Biochemist: A phenylalanine on a loop marks this site, with other hydrophobic side chains on the strands beside it. The target is a transferrin-binding protein B C-lobe/N-lobe beta barrel domain-containing protein from Alphaproteobacteria.

Its sequence: MKYIRNIFITLALSLFIIGPTLSAEKAVGYFGWHATGKFHPMGEGAGWWSGEFSGSFESDAGDGGLFHKMSVRCPAWQKFNFVEGTYEAAGVCYGKDLDGDEVYFEWGDFAGKIGQPDKGTFSYTGGTGKYEGMSGSGGYFIGHTVTNWSDGSAGGYATWNK

The starting 72-residue minibinder: SELRRKQIRDLEQAQRMMADTAAEYDELARLAARGEAPGTPEEAAERLSTLLNKYEMLESYYLSLLDIYLAS

Backbone model:
């Protein structure tokens, strides 16, 4: 009797604890960005874009932690197929935080339908201070364009997770 | 010239894609306003946002083609 009640309580608690899907929307951090660059039409609905996504990281680590209050610049390219309504993109990023510590990473696997949010991955390629020796797969991000301005620049945000 | 004709064809193609995207947006917006859009209201809003973003990207593409045409 006592062991049976304890088993049910433990099982019920395990079911509530195994709800990692409840934290799936919680991002480790956010990137608010502004993009500037140039379209290069390639004919017959194809386009090339080169430019930069620049802005700031905020992370859940808080003050003094990794990737929080970091200025970030992300040189990038995009290929567009307006006939098919598809695109792909990739680039690199470098960031510097309030302590002057730097991180370097590259990103890609970012492709989908024009206008939709999409998911990409990133990998560290180095850093200084707190980021010294960082390498390898870092996680994923989800990019969102909020608006395309009339001068050809754009604004948006990304969320990222490990 | 042949180059000029190709540039004009590319501009016309971009304008057609913009017009088609705008027509899709207008039709979906009309249906959504009547509660007749396919799917949930949230799904309709997402599709409308996608169409607007696509239209704006097409506009940037068109303006880039126009810049090259006017400079040549």
């Amino acid at each position: 009797m006592k062991y049976i009640r304890n088993i049910f309580i433990t099982l019920a608690l395990s079911l509530f604890i195994i709800g990692p899907t409840l934290s799936a929307e919680k991002a480790v951090g956010y990137f608010g960005w502004h993009a500037t660059g140039k379209f290069h039409p390639m004919g017959e609905g194809a386009g090339w874009w080169s430019g930069e996504f620049s802005g700031s990281f905020e992370s859940d680590a808080g003050d003094g932690g990794l990737f929080h209050k970091m200025s970030v610049r992300c040189p990038a390219w995009q290929k567009f197929n307006f006939v098919e309504g598809t695109y792909e993109a990739a680039g690199v990023c470098y960031g510097k935080d309030l302590d002057g510590d730097e991180v370097y990473f590259e990103w890609g696997d970012f492709a989908g339908k024009i206008g939709q949010p999409d998911k990409g991955t990133f990998s560290y390629t180095g850093g200084t201070g707190k980021y010294e020796g960082m390498s390898g797969s870092g996680g994923y991000f989800i990019g969102h364009t909020v608006t395309n301005w009339s001068d050809g620049s754009a604004g948006g945000y990304a969320t990222w997770n490990k | 010239s042949e180059l000029r004709r190709k540039q004009i064809r590319d501009l016309e193609q971009a304008q057609r894609m913009m017009a088609d995207t705008a027509a899709e947006y207008d039709e979906l917006a009309r249906l959504a306003a009547r509660g007749e859009a396919p799917g949930t209201p949230e799904e309709a809003a997402e599709r409308l946002s996608t169409l607007l973003n696509k239209y704006e990207m097409l506009e940037s593409y068109y303006l880039s083609l126009l810049d090259i045409y006017l400079a040549s």

How do they meet?

Structural biologist: That phenylalanine is target Phe82, and binder Met17, Met57, Leu58 and Tyr61 gather around it. The binder's second helix supplies most of the interface. All structures and binding effects here are computed estimates that experiments would have to confirm.

Biochemist: After M57I, in helix 2, how well does it bind?

Structural biologist: Better than before, by prediction. Ile57 keeps methionine's contacts with target Phe80, Phe82 and Ile114 but not Phe39. The pose shifts, and binder Tyr61 loses its hydrogen bond to the target's Gly45 backbone. A stiffer, branched side chain may suit this hydrophobic patch. This variant becomes the running best.

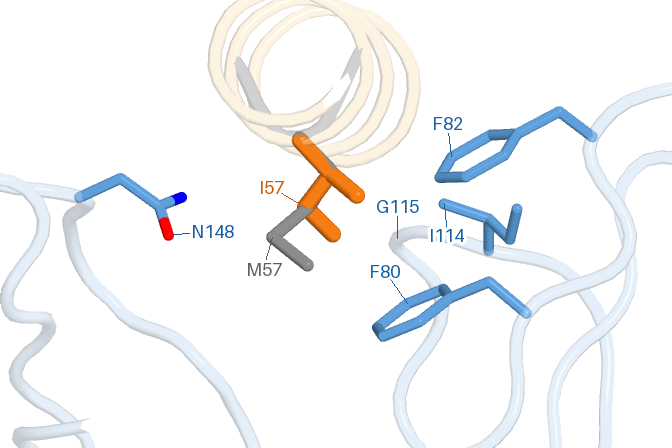
M57I by target Phe80, Phe82 and Ile114, with the old side chain gray, the new one orange and target residues blue. Each close-up shows one of several predicted models, with close polar atoms joined by dashes; some don't hold up in repeat predictions, and the text doesn't count them.

Biochemist: Would T50L/Y61Q, both in helix 2, tighten or loosen the grip?

Structural biologist: It is predicted to loosen it greatly. Thr50 lies against target Gly115 and Gln116, and Tyr61 against Phe39, Pro41, Gly45 and Phe82. The variant cannot be placed reliably. I suspect the missing ring, though the pair doesn't separate the two replacements.

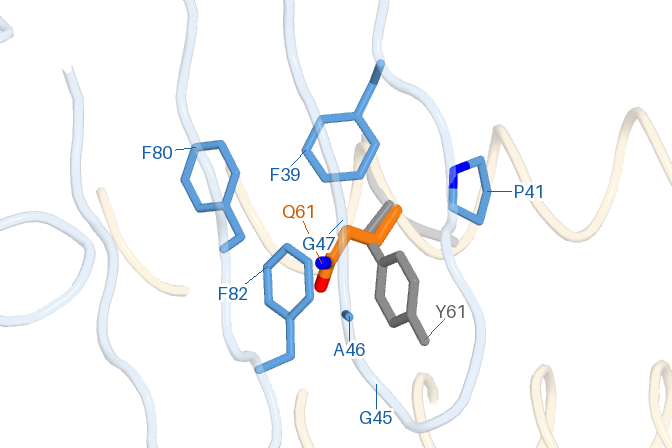
Y61Q overlaid on the earlier pose, near target Phe39, Pro41 and Phe82.

Biochemist: Does N53G/E59H, on the same helix, weaken binding?

Structural biologist: Yes, in the model it does. In the running best, Asn53 touches target Gly115 and hydrogen-bonds to the Thr145 backbone, while Glu59 forms a salt bridge with target Arg5. The variant's pose is uncertain. Losing either polar interaction could matter, as could glycine's tendency to destabilize helices.

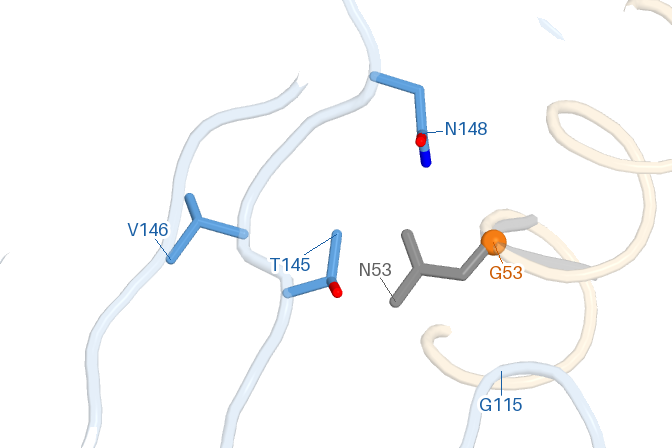
N53G overlaid on the earlier pose, near target Gly115, Thr145 and Asn148.

Biochemist: What's the effect of E42D/E43D, in helix 2?

Structural biologist: Neutral, as computed. Glu42 only grazes target Ile17, and neither Glu43 nor either shorter aspartate holds a lasting contact. The binder shifts, and its Ser64 loses a hydrogen bond to the target's Phe39 backbone, apparently at little cost. The glutamates stay.

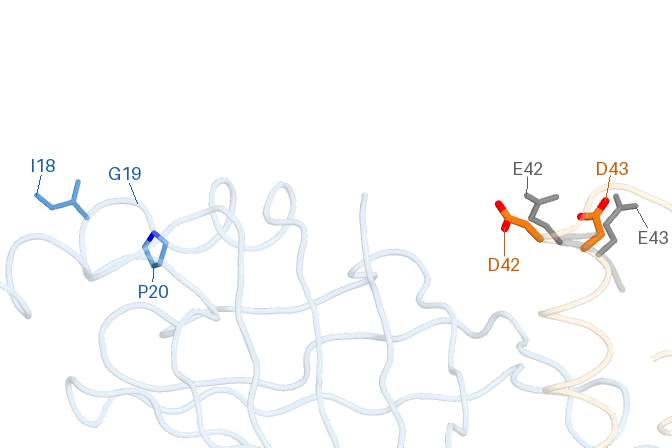
E42D/E43D with target Ile18, Gly19 and Pro20.

Biochemist: How well does it bind after L63I, further along that helix?

Structural biologist: The prediction is about as well as before. The pose moves, but neither leucine nor its isomer engages the target consistently, which may explain the indifference. Leu63 is retained.

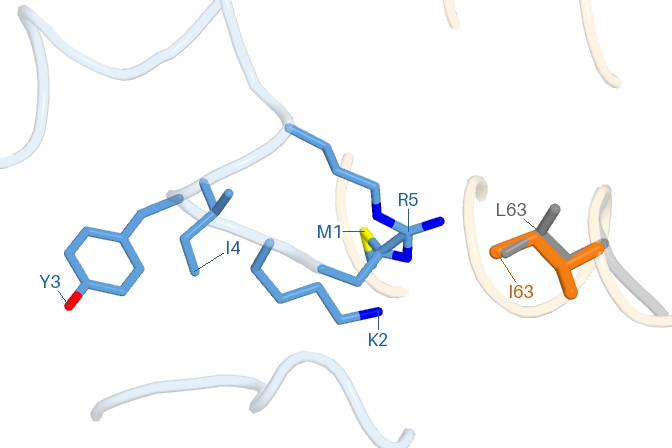
L63I with the target's N-terminal residues, Met1 to Arg5.

Biochemist: Would R47E/S49H, also in helix 2, make the hold tighter or looser?

Structural biologist: Tighter, the model says. Neither Arg47 nor Ser49 has a steady partner. In the shifted pose, His49 hydrogen-bonds to the backbone of target Thr145 and rests against Val146, while Glu47 brushes target Lys113. Histidine's longer reach and the charge reversal near a lysine could each help. Both replacements join M57I in the running best.

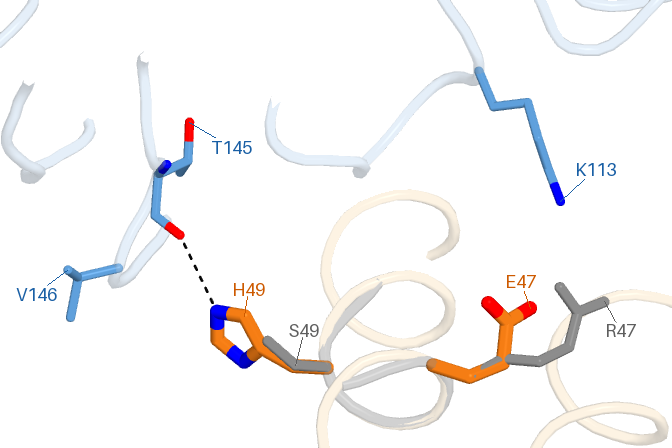
R47E/S49H with target Lys113, Thr145 and Val146.

Biochemist: Does Y61G, by itself, weaken binding?

Structural biologist: Yes, the predicted loss is large. Tyr61 spans target Phe39, Pro41, Gly45 and Phe82, and in the running best it again hydrogen-bonds to the Gly45 backbone. With glycine, no dependable pose emerges. Both variants lacking this tyrosine fare badly, suggesting that its ring anchors helix 2.

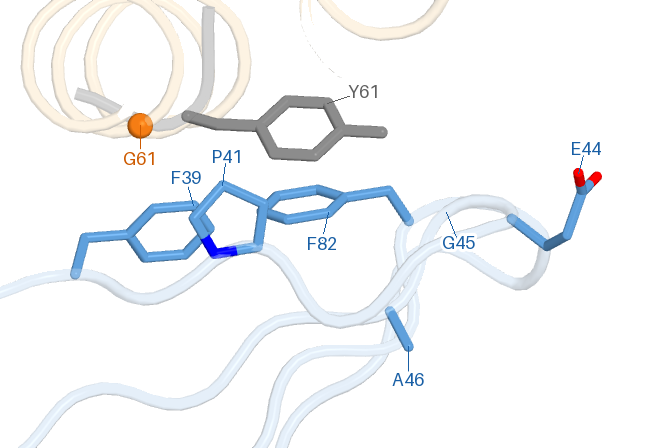
Y61G amid target Phe39, Pro41, Gly45 and Phe82.

Biochemist: Over in helix 1, what is your verdict on K6N?

Structural biologist: Neutral, by prediction. Lys6 forms a salt bridge with target Glu44 in the starting design but hardly reaches it in the running best, so there is probably little to lose. Asn6 has no stable contact. As the pose shifts, binder Ala45 meets target Phe16 and binder Tyr61 leaves Pro41. The replacement isn't kept.

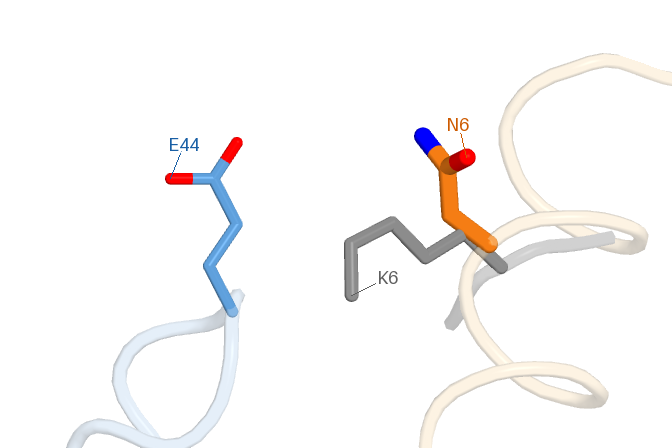
K6N near target Glu44.

Biochemist: And how does it bind after Q13N, on that same helix?

Structural biologist: Modelled binding is much as before. Gln13 skims target Glu44, Gly45 and Val83, and the shorter asparagine holds on to none of them. Binder Met17 also loses target Val83, and binder Asn53 its bond to the Thr145 backbone, without evident penalty. Gln13 stays.

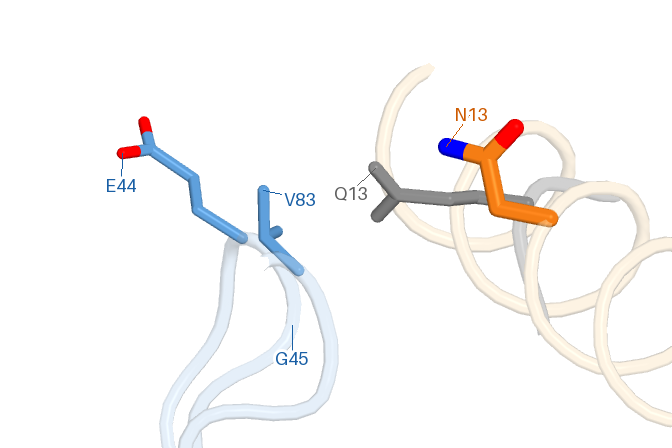
Q13N beside target Glu44, Gly45 and Val83.

Biochemist: Would E43R/I57V, in helix 2, tighten or loosen the grip?

Structural biologist: Likely neither, on the computed evidence. Position 43 has no regular partner with either charge, and Val57 touches target Phe80, Phe82 and Ile114 as isoleucine does. In the shifted pose, binder Asp10 gains contact with target Gly43 and a hydrogen bond to the Glu44 backbone. A smaller branched residue seems tolerated in this pairing, but the running best stands.

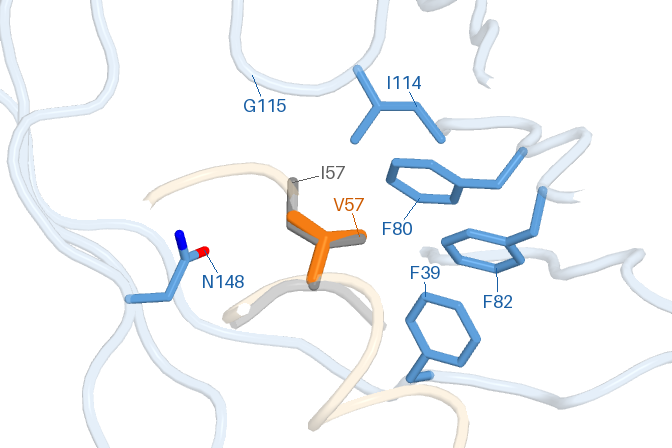
I57V facing target Phe80, Phe82 and Ile114.

Biochemist: Does L65F, late in helix 2, weaken binding?

Structural biologist: It does, according to the prediction. Both side chains sit against target Pro41, but the pose changes. Binder Asn53 loses its bond to the target's Thr145 backbone, while binder Glu47 gains a salt bridge to Lys113. Perhaps the bulkier ring fits less comfortably against the proline.

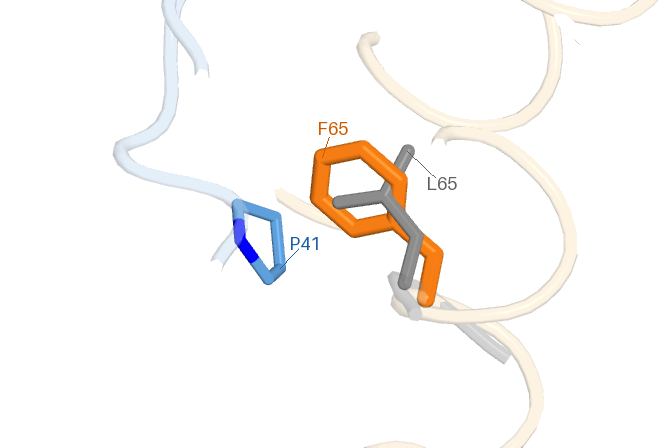
L65F against target Pro41.

Biochemist: What's the effect of L65R?

Structural biologist: Negative, and strongly so in the model. Arg65 keeps leucine's contact with target Pro41 and adds a hydrogen bond to the Gly43 backbone. Binder Glu47 and Asn53 make the same gain and loss as with phenylalanine, so the contacts don't explain the larger drop. Putting a charge against a nonpolar surface may be costly. Leu65 remains.

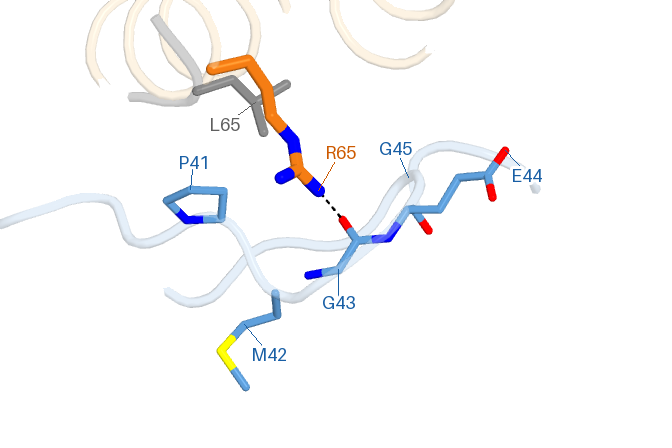
L65R alongside target Pro41, Gly43 and Glu44.

Biochemist: After E56D, in the middle of helix 2, how well does it bind?

Structural biologist: It is expected to do about as well. Both acids lean on target Asn148 and hydrogen-bond to it, so either length seems to serve, although binder Asn53 loses its bond to the target's Thr145 backbone. The running best keeps Glu56.

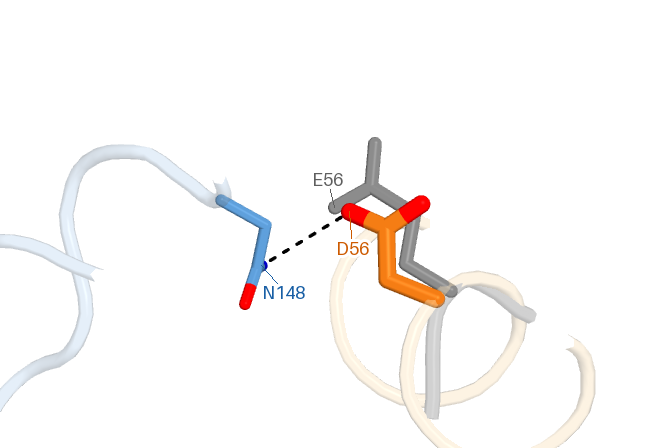
E56D next to target Asn148.

Biochemist: Would M17F, in helix 1, tighten or loosen the hold?

Structural biologist: Tighten it, by prediction. Like methionine, Phe17 contacts target Phe82 and Val83, and its broad ring may cover that hydrophobic loop better. The pose adjusts too: binder Asp10 meets target Gly43 and hydrogen-bonds to the Glu44 backbone, and binder Glu47 forms a salt bridge with Lys113. This is the new running best.

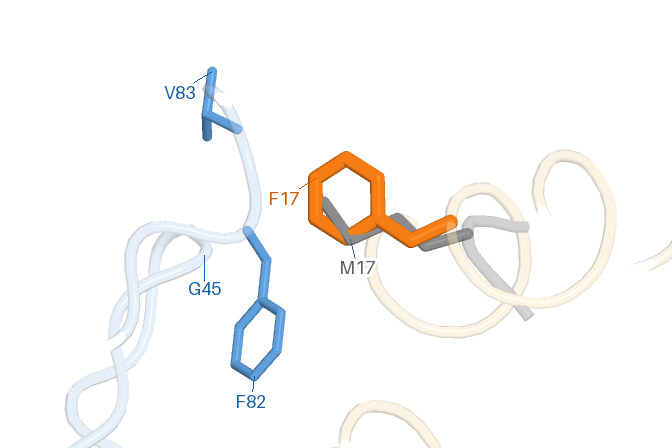
M17F beside target Gly45, Phe82 and Val83.

Biochemist: Does F17Y then weaken binding?

Structural biologist: Yes, computed binding falls. Tyr17 keeps target Phe82 but loses Val83, and in the altered pose binder Gln13 loses a hydrogen bond to the target's Gly45 backbone. The added hydroxyl is presumably unwelcome in this nonpolar spot, so Phe17 stays.

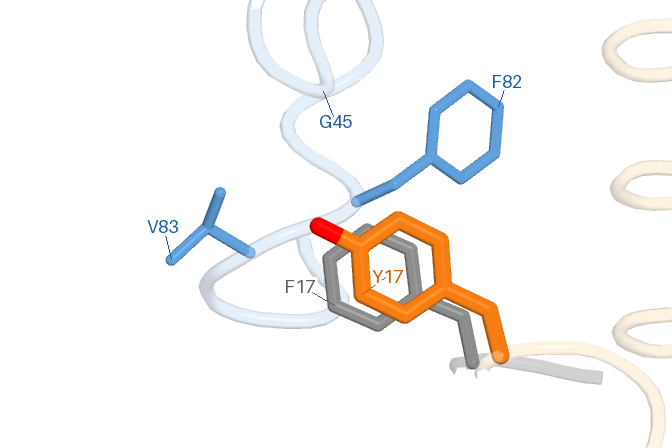
F17Y beside target Gly45, Phe82 and Val83.

Biochemist: Back in helix 2, what verdict describes the effect of S64A?

Structural biologist: Neutral, in the model. Alanine touches target Pro41 just as serine does, which suggests that the hydroxyl adds little there. The replacement isn't carried forward.

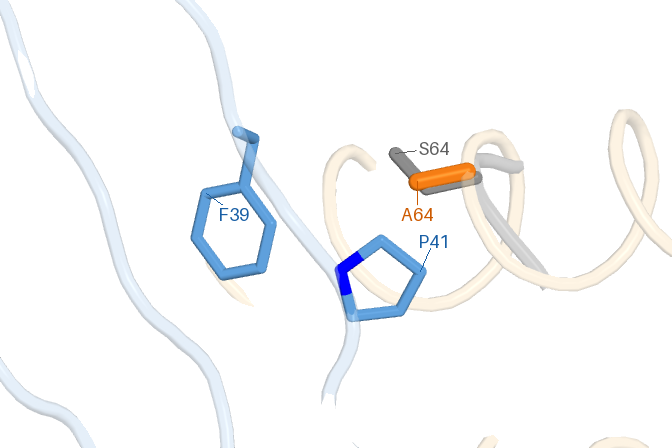
S64A near target Phe39 and Pro41.

Biochemist: How well does it bind after S60T, one helical turn earlier?

Structural biologist: Better than before is the prediction. Both residues contact target Phe39, and threonine's extra methyl group may fit more snugly against the ring. That is an inference, since the shifted pose also drops the binder's Glu47 salt bridge to target Lys113 and its Asn53 bond to the Thr145 backbone. Thr60 enters the running best.

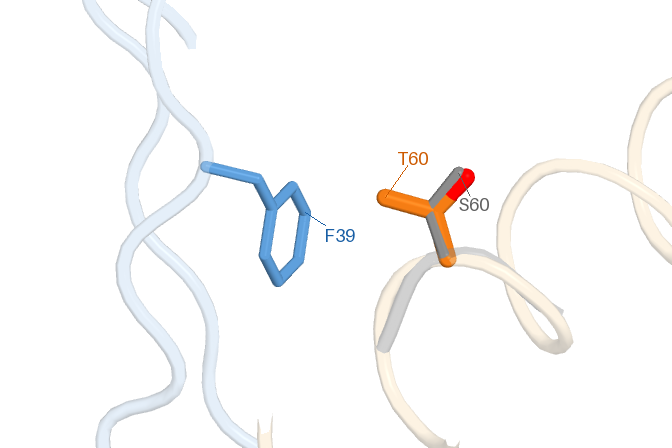
S60T against target Phe39.

Biochemist: Would Q13R, in helix 1, tighten or loosen the grip?

Structural biologist: Loosen it considerably, as modelled. Gln13 hydrogen-bonds to the target's Gly45 backbone, whereas Arg13 lies against Glu44. The binder moves, and its Asp10 loses both the Gly43 contact and the bond to the Glu44 backbone. Despite the opposite charges, the long arginine seems to disturb the fit along this loop.

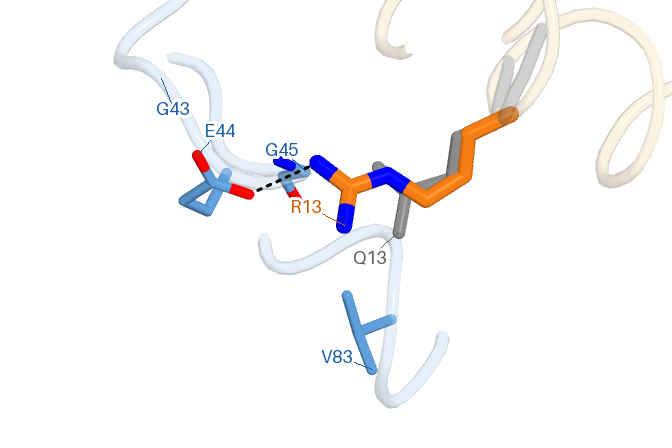
Q13R with target Gly43, Glu44, Gly45 and Val83.

Biochemist: Which design comes out best overall?

Structural biologist: The one carrying M17F/R47E/S49H/M57I/S60T. It is predicted to bind far better than the start, with a confidently modelled interface.

Its sequence: SELRRKQIRDLEQAQRFMADTAAEYDELARLAARGEAPGTPEEAAEELHTLLNKYEILETYYLSLLDIYLAS

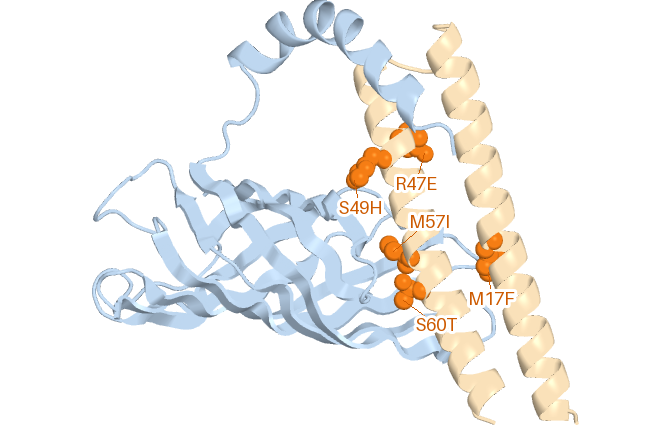
The final complex, with the target pale blue, the binder pale orange and side chains that differ from the start as orange spheres.

Biochemist: So what does this target want from a binder?

Structural biologist: The predictions favor closely fitted hydrophobic side chains around target Phe82. On the binder, that means tyrosine at 61 reaching across to Phe39 and Pro41, a branched aliphatic residue at 57 against Phe80, Phe82 and Ile114, and phenylalanine at 17 over Phe82 and Val83. Threonine is preferred to serine at 60, leucine suits 65, and either serine or alanine serves at 64.

Around that core, the favored design makes hydrogen bonds, largely to the target's backbone: binder Asp10 to Glu44, Gln13 to Gly45, His49 to Thr145 and Asn53 to Gly115. Either acid at binder position 56 pairs with target Asn148. The gain with His49 is seen only alongside Glu47.

The predictions argue against removing the binder's ring at 61, adding a hydroxyl to the ring at 17, placing phenylalanine or arginine at 65 or arginine at 13, and combining Gly53 with His59. Conservative replacements at positions with little target contact, such as 42, 43 and 63, are expected to change little.